# Substitutions in a minibinder against an Aeromonas ArsR family regulator

The target was an ArsR family transcriptional regulator from Aeromonas.

Target sequence: MSGKEFVLEDQRLIILKELKDQNGYETNDSILDVVLESWGHRISRDAVRTQICWLEEQNLVTTRTMGEYLIAKLTSRGFDVAKGDATVPGVKKPRPE

Starting binder sequence: SYKLIIETSEKIMETIDQIKALITKTNPDPKDEAVIKVLNDLQKLKLRFKIIKRRAEAGLAAQ

Predicted structure:
Amino acid sequence: MSGKEFVLEDQRLIILKELKDQNGYETNDSILDVVLESWGHRISRDAVRTQICWLEEQNLVTTRTMGEYLIAKLTSRGFDVAKGDATVPGVKKPRPE
Amino acid sequence: SYKLIIETSEKIMETIDQIKALITKTNPDPKDEAVIKVLNDLQKLKLRFKIIKRRAEAGLAAQ
């Protein structure tokens, strides 16, 4: 696994875990950008949208638009992956260490 | 000190929540784009103080 792929896998797990912790299991790309920055991933809002779309392609989230915001919402499978009860290639495993 | 940073960050986050609640109460249209943006900007600001608090907690624990 390349260093770039590891970084993307970490970003995807961060997104899923944040969605799991939000009321209604959803939030928008603008919020997720700040969340990712707090974990050391300083990426553009467009890059955040790219990761959200990737997660949607894996059926881990659904999306909708509201004004300028892209809202991501966990699916049942996305919730299981965020919790560590399922695994998907391309998403980092949630380990304590 | 790290304790003062933590306490001040918590107070700021509480104040942000109060402002968001007031805005929602006085502007009940859930599709008003200006209101949505202001609430989103406030939530981002709150999140940044949560990060400041977390870093200060780590600094205190390291002493």

All structures and binding changes described here were predicted by computation, and none was observed in an experiment.

1. With I36Y, predicted binding came out stronger than for the starting design. Ile36, on the binder's second helix, had rested against target Met66 and Tyr69, both strand residues. Tyr36 kept those contacts and added a hydrogen bond to target Asn28, while binder Glu33 came to lie against target Gly67. Tyrosine probably suited this spot because its ring could cover nonpolar surface while its hydroxyl reached a polar partner. This candidate became the template, the design on which further substitutions were made.

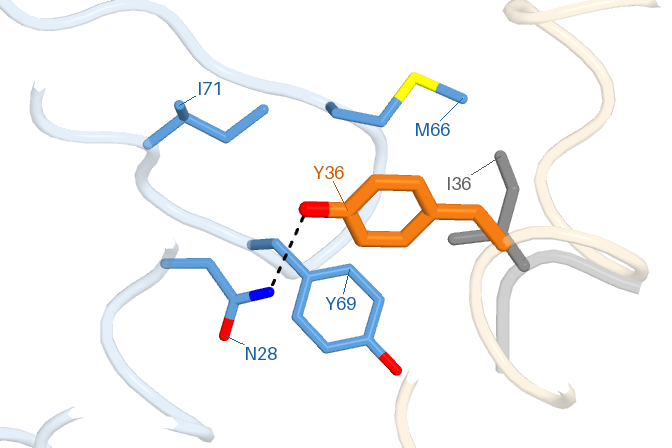
I36Y with target Asn28, Met66, Tyr69 and Ile71, showing the old side chain in gray, the new one in orange and target residues in blue. The close-ups each come from a single predicted structure, whose polar contacts are dashed; the description keeps to bonds found in a majority of the models.

2. P30K and K31E together rendered the binder about as potent as the template in predicted binding. Both positions lay in a binder loop and only grazed target Met66, before and after. Such marginal contact may explain why removing a proline and reversing a charge had little net effect. The template was kept.

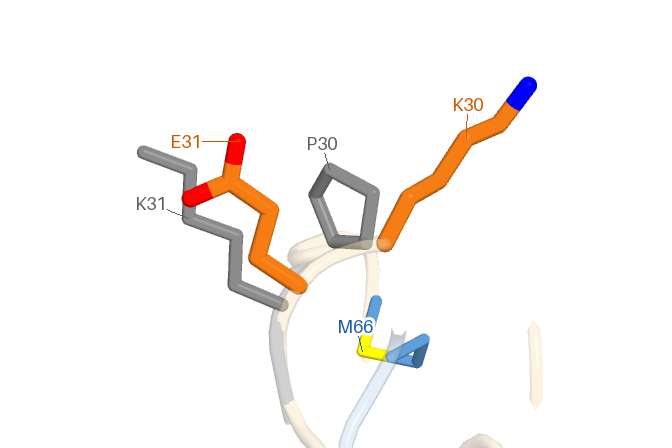
P30K and K31E with target Met66.

3. Once D32L and N40H were introduced, the candidate became a much weaker predicted binder than the template. Binder Asn40 had hydrogen-bonded to target Asn28 and Ser30. His40 kept the Ser30 bond and the contacts with target Ile31 and Tyr69, but lost the bond to Asn28. In the binder loop, Leu32 gave up the aspartate's faint contact with target Met66. The missing hydrogen bond was a plausible cause, although neither substitution was tried alone.

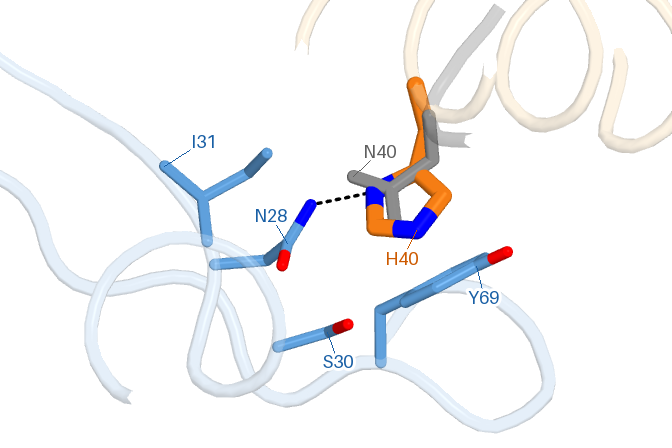
N40H with target Asn28, Ser30, Ile31 and Tyr69.

4. Variant Y36V was made on the binder; computed affinity decreased sharply relative to the template. Val36 still met target Tyr69, but neither reached target Met66 nor bonded to Asn28, and binder Glu33 lost its contact with target Gly67. A short side chain without a hydroxyl apparently could not span this patch.

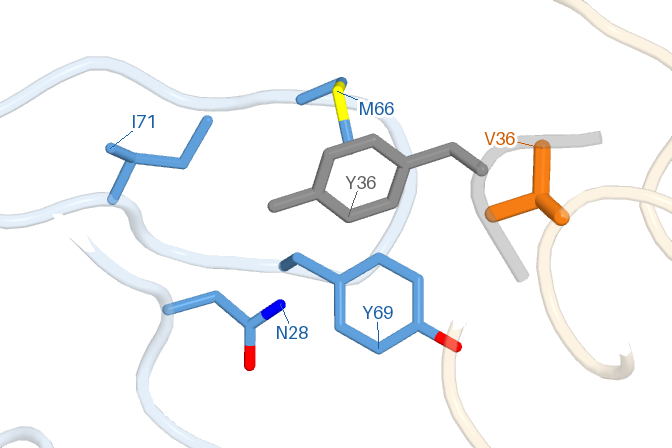
Y36V with target Asn28, Met66, Tyr69 and Ile71.

5. Bearing the R54Y substitution, the binder was predicted to bind about as strongly as the template. Binder Arg54 had hydrogen-bonded to the backbone of target Ser38 and leaned against target Trp39, whereas Tyr54 made no lasting contact. The arginine's interactions at this end of the site therefore seemed to contribute little. The substitution was not carried forward.

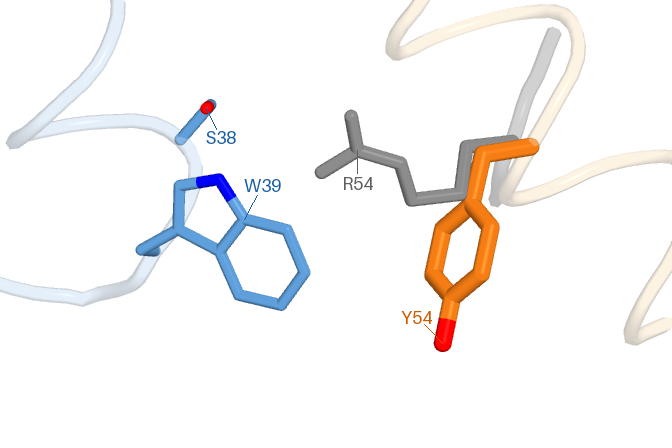
R54Y with target Ser38 and Trp39.

6. With Q43W, modelled binding came out far weaker than for the template. Gln43, in the binder's second helix, had sat against Ile31 of a target helix. Trp43 kept that contact and also reached target Gln22 and Thr27, so the contacts alone did not explain the loss. The bulky indole may have been hard to accommodate among those polar neighbors.

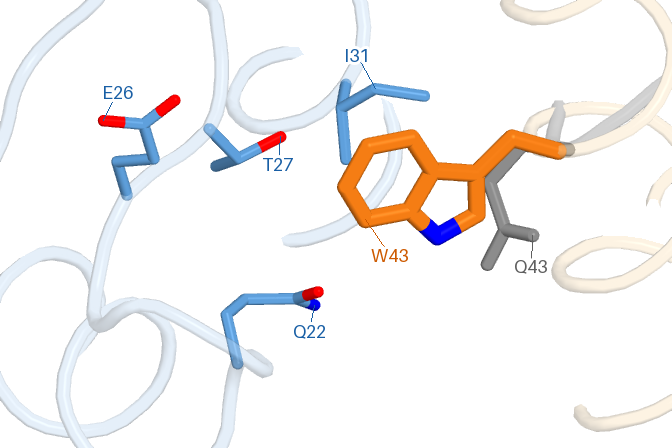
Q43W with target Gln22, Glu26, Thr27 and Ile31.

7. P30Y, by prediction, rendered the binder less potent at binding the target than the template. Proline and tyrosine alike only brushed target Met66, which offered no explanation. Proline restricts the backbone, but an argument from loop rigidity remained doubtful, since candidate 2 had lost the same proline at no evident cost.

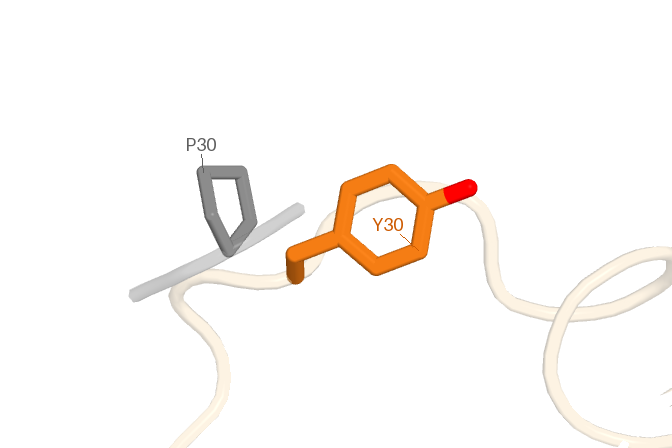
P30Y, with no target residue near enough to be drawn.

8. Once K37L was introduced, the candidate was expected to be a far weaker binder than the template. Lys37, on the binder's second helix, had made glancing contact with target Glu68 and Tyr69. Leu37 settled against Tyr69, and binder Asn40 gained a hydrogen bond to that same target residue. These gains did not account for the result. One possibility was that the lysine's positive charge had been useful near the acidic target Glu68.

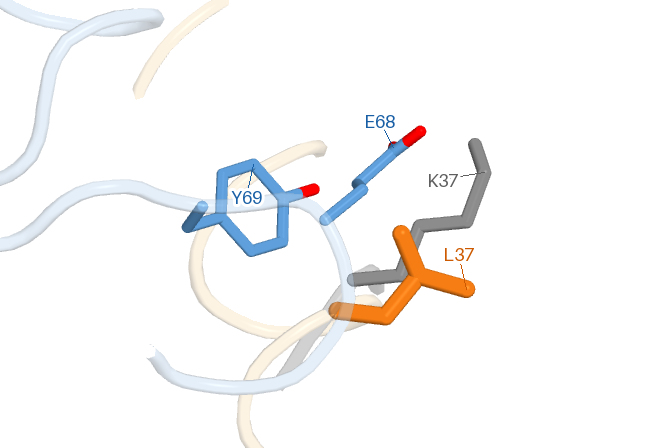
K37L with target Glu68 and Tyr69.

9. Variant L47G was made on the binder; predicted affinity fell far below that of the template. Binder Leu47 had covered Ile31 and Val34 on the target helix, whereas Gly47 scarcely reached Val34. Binder Ile51 gained contact with target Glu37, and binder Glu33 lost contact with target Gly67. Removing the side chain probably left hydrophobic surface uncovered, and glycine may also have destabilized the binder's helix.

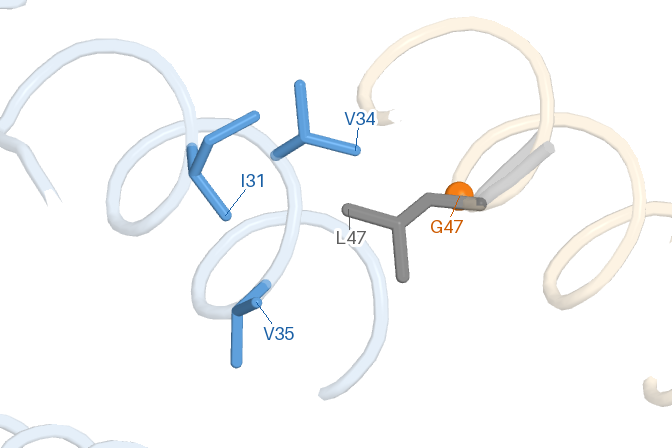
L47G with target Ile31, Val34 and Val35.

10. Bearing the Y36W substitution, the binder was computed to bind much less strongly than the template. Trp36 still lay against target Met66 and Tyr69, but the hydrogen bond to target Asn28 disappeared, as did the contact between binder Glu33 and target Gly67. Aromatic bulk alone seemed insufficient, perhaps because the indole could not place a polar group where tyrosine had held its hydroxyl.

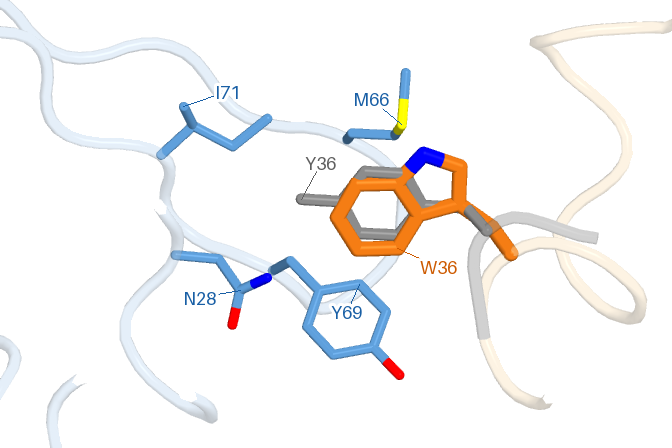
Y36W with target Asn28, Met66, Tyr69 and Ile71.

11. With L47M, predicted binding came out weaker than for the template. The leucine's close fit against target Ile31 and Val34 gave way to light contacts with target Glu18, Val34 and Val35. Methionine preserved the hydrophobic character, but its flexible, unbranched chain probably fitted this surface less snugly.

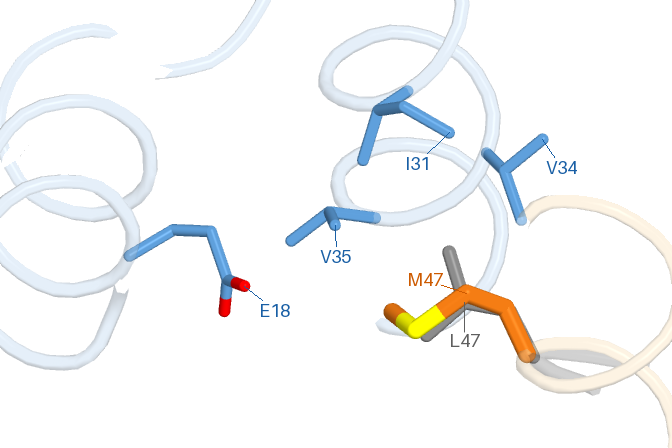
L47M with target Glu18, Ile31, Val34 and Val35.

12. N40T and I51A together rendered the binder far more potent than the template in predicted binding. Binder Thr40 kept the hydrogen bond to target Asn28 and the contacts with target Ile31 and Tyr69, while giving up the bond to Ser30. Further along the binder helix, Ala51 only skimmed target Ser38, against which isoleucine had rested. Binder Tyr36 now also pressed against target Asn28, and binder Lys44 against target Ser30, while binder Glu33 lost contact with target Gly67. The smaller side chains may have let the helix seat more closely, though neither substitution could be credited alone. This candidate became the template, carrying I36Y, N40T and I51A.

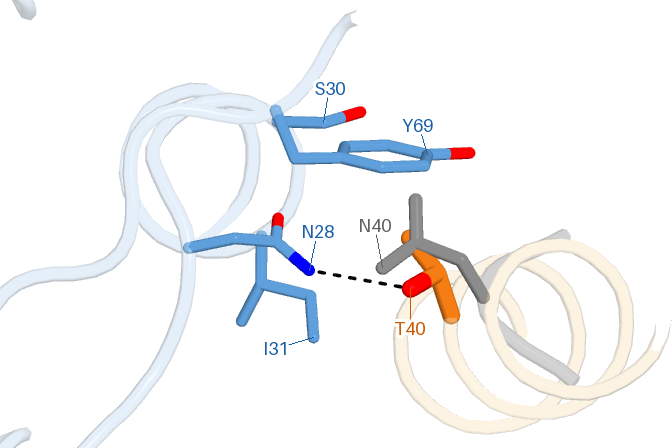
N40T with target Asn28, Ser30, Ile31 and Tyr69.

13. Once Y36W was introduced into this new template, the candidate became a much weaker predicted binder. Trp36 retained the tyrosine's contacts with target Met66, Tyr69 and Ile71, but neither bonded to nor rested against target Asn28. Binder Glu33 also lost its close contact with target Met66, as did binder Lys44 with target Ser30. As in candidate 10, the result suggested that the link to Asn28 mattered more than ring size.

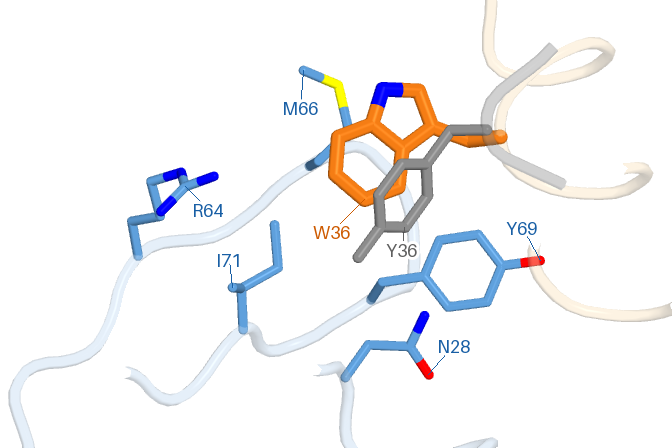
Y36W with target Asn28, Arg64, Met66, Tyr69 and Ile71.

14. Variant K44F was made on the binder; modelled affinity decreased greatly relative to the template. Phe44 covered target Ser30, Ile31 and Val34 as lysine had, but could not hydrogen-bond to Ser30. Binder Arg48 lost its salt bridge to target Glu37 and its contact with Val34, and binder Arg54 lost its bond to the target Ser38 backbone. New contacts from binder Glu33 to target Gly67 and from binder Leu47 to target Ile31 apparently did not compensate. The rigid ring may have disturbed polar interactions well beyond its own position.

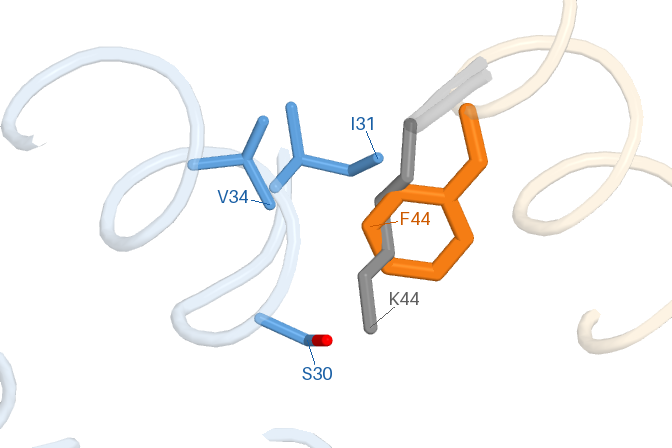
K44F with target Ser30, Ile31 and Val34.

15. Bearing the E33D and R54A substitutions, the binder was predicted to bind less strongly than the template. Binder Glu33 had lain against target Met66, while the shorter Asp33 only grazed Met66 and Gly67. Binder Ala54 lost the arginine's bond to the target Ser38 backbone and its contact with Trp39. Because candidate 5 had tolerated the same losses at position 54, E33D was a possible cause, but that comparison involved another residue and an earlier template.

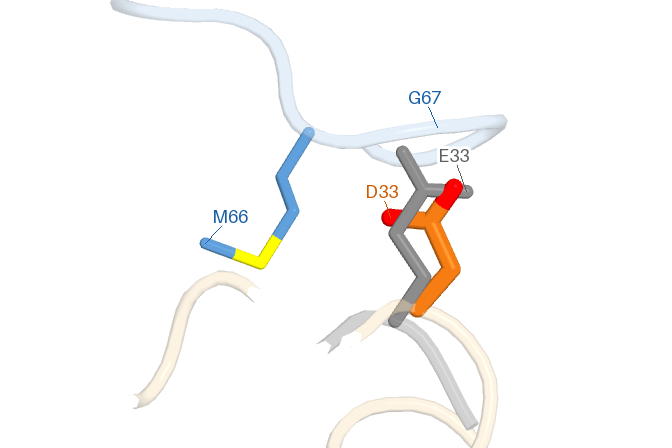
E33D with target Met66 and Gly67.

16. With L47V, computed binding came out stronger than for the template. Binder Val47 sat against target Val34 and Val35, just as leucine had in this template, and binder Arg54 gained a further hydrogen bond to target Ser38. Taken with the glycine and methionine results, this suggested that a compact, branched side chain covered the hydrophobic patch while allowing a close approach. L47V was carried into the template.

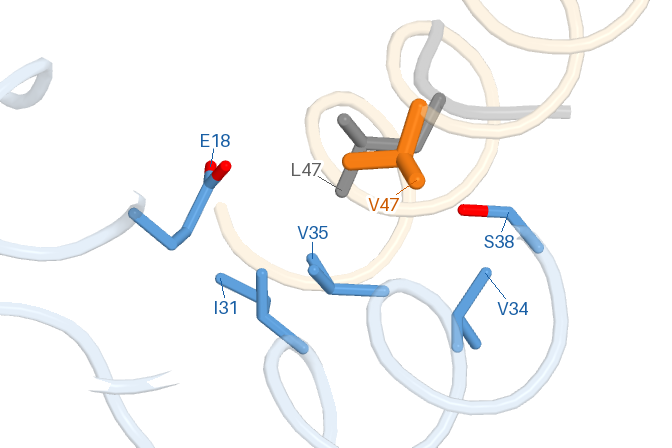
L47V with target Glu18, Ile31, Val34, Val35 and Ser38.

17. D32E and Q43V, as modelled, rendered the binder less potent at binding the target than the template. Binder position 32 stayed at the fringe of target Met66, and Val43 met target Ile31 as glutamine had. Binder Glu33 gained a hydrogen bond to the backbone of target Glu68, while binder Arg54 lost its added bond to target Ser38. These shifts gave no clear explanation, and the effects of the substitutions could not be separated.

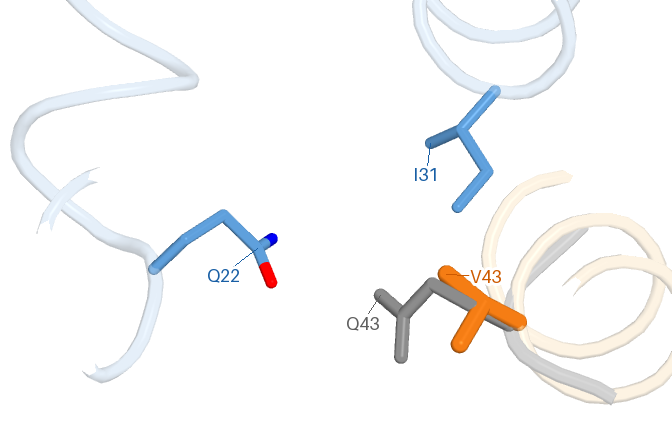
Q43V with target Gln22 and Ile31.

18. Once E33L and T40Y were introduced, the candidate became a far weaker predicted binder than the template. Binder Leu33 traded faint contacts with target Met66 and Gly67 for a firmer one with Tyr69. Binder Tyr40 spread over target Asn28, Ile31, Met66 and Tyr69 but lacked threonine's hydrogen bond to Asn28. Binder Tyr36 lost its own bond to Asn28 and its contacts with target Tyr69 and Ile71. The new ring may have crowded Tyr36, one helical turn away, although Leu33 could also have contributed.

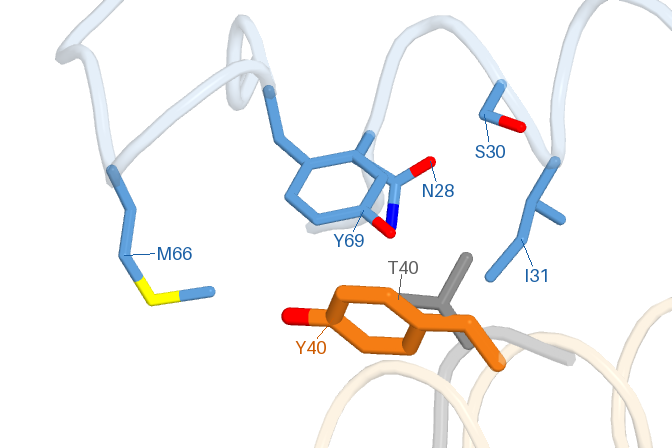
T40Y with target Asn28, Ser30, Ile31, Met66 and Tyr69.

19. A variant with D32S and T40K was made; predicted affinity decreased steeply relative to the template. Binder Ser32 lost the aspartate's slight contact with target Met66. Binder Lys40 still lay against target Ile31 and Tyr69 but made no hydrogen bond to Asn28, and binder Tyr36 lost contact with target Ile71. This was consistent with a preference for a short polar residue at position 40, though T40K was not tried alone.

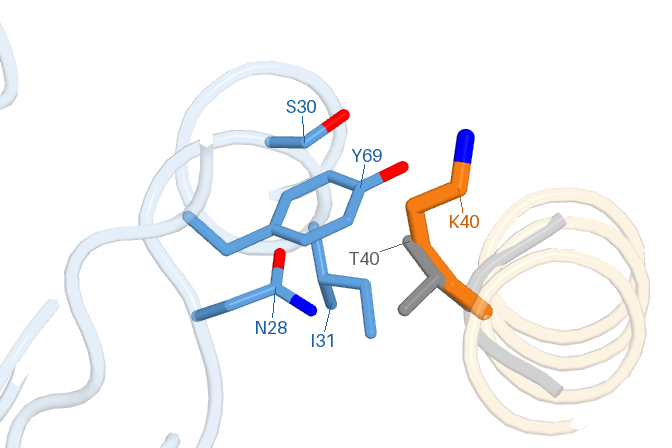
T40K with target Asn28, Ser30, Ile31 and Tyr69.

The best design overall was candidate 16, carrying I36Y, N40T, L47V and I51A. It was predicted to bind far more strongly than the starting design, and its interface was modelled with confidence.

Final binder sequence: SYKLIIETSEKIMETIDQIKALITKTNPDPKDEAVYKVLTDLQKLKVRFKAIKRRAEAGLAAQ

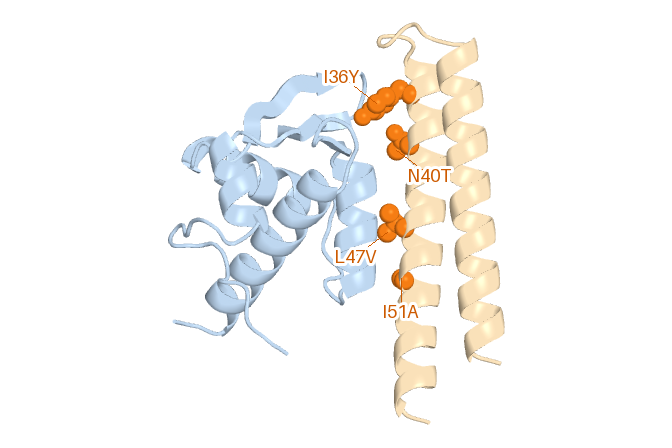
The final complex, with the target in pale blue, the binder in pale orange and the side chains that differ from the start as orange spheres.

Against this target, the predictions favored a binder helix that combined close hydrophobic contact with well-placed hydrogen bonds. At binder position 36 they favored tyrosine, which bonded to target Asn28 while covering Met66, Tyr69 and Ile71. At position 40 they favored a small polar residue that also reached target Asn28, with threonine doing best when paired with alanine at 51. At position 47 they favored a compact, branched hydrophobic residue against target Val34 and Val35.

They also favored keeping binder Lys37 near target Glu68 and Tyr69, Gln43 against target Ile31, and Lys44 bonded to target Ser30. Binder Arg48 formed a salt bridge with target Glu37 but was never varied, and binder Arg54 appeared replaceable in the template where it was changed alone. No candidate altered at binder loop positions 30 to 32 improved on its template. The changes to avoid, by these predictions, were large rings at binder positions 40, 43 and 44, tryptophan or valine at 36, leucine at 37, glycine or methionine at 47, and any that gave up a hydrogen bond to target Asn28.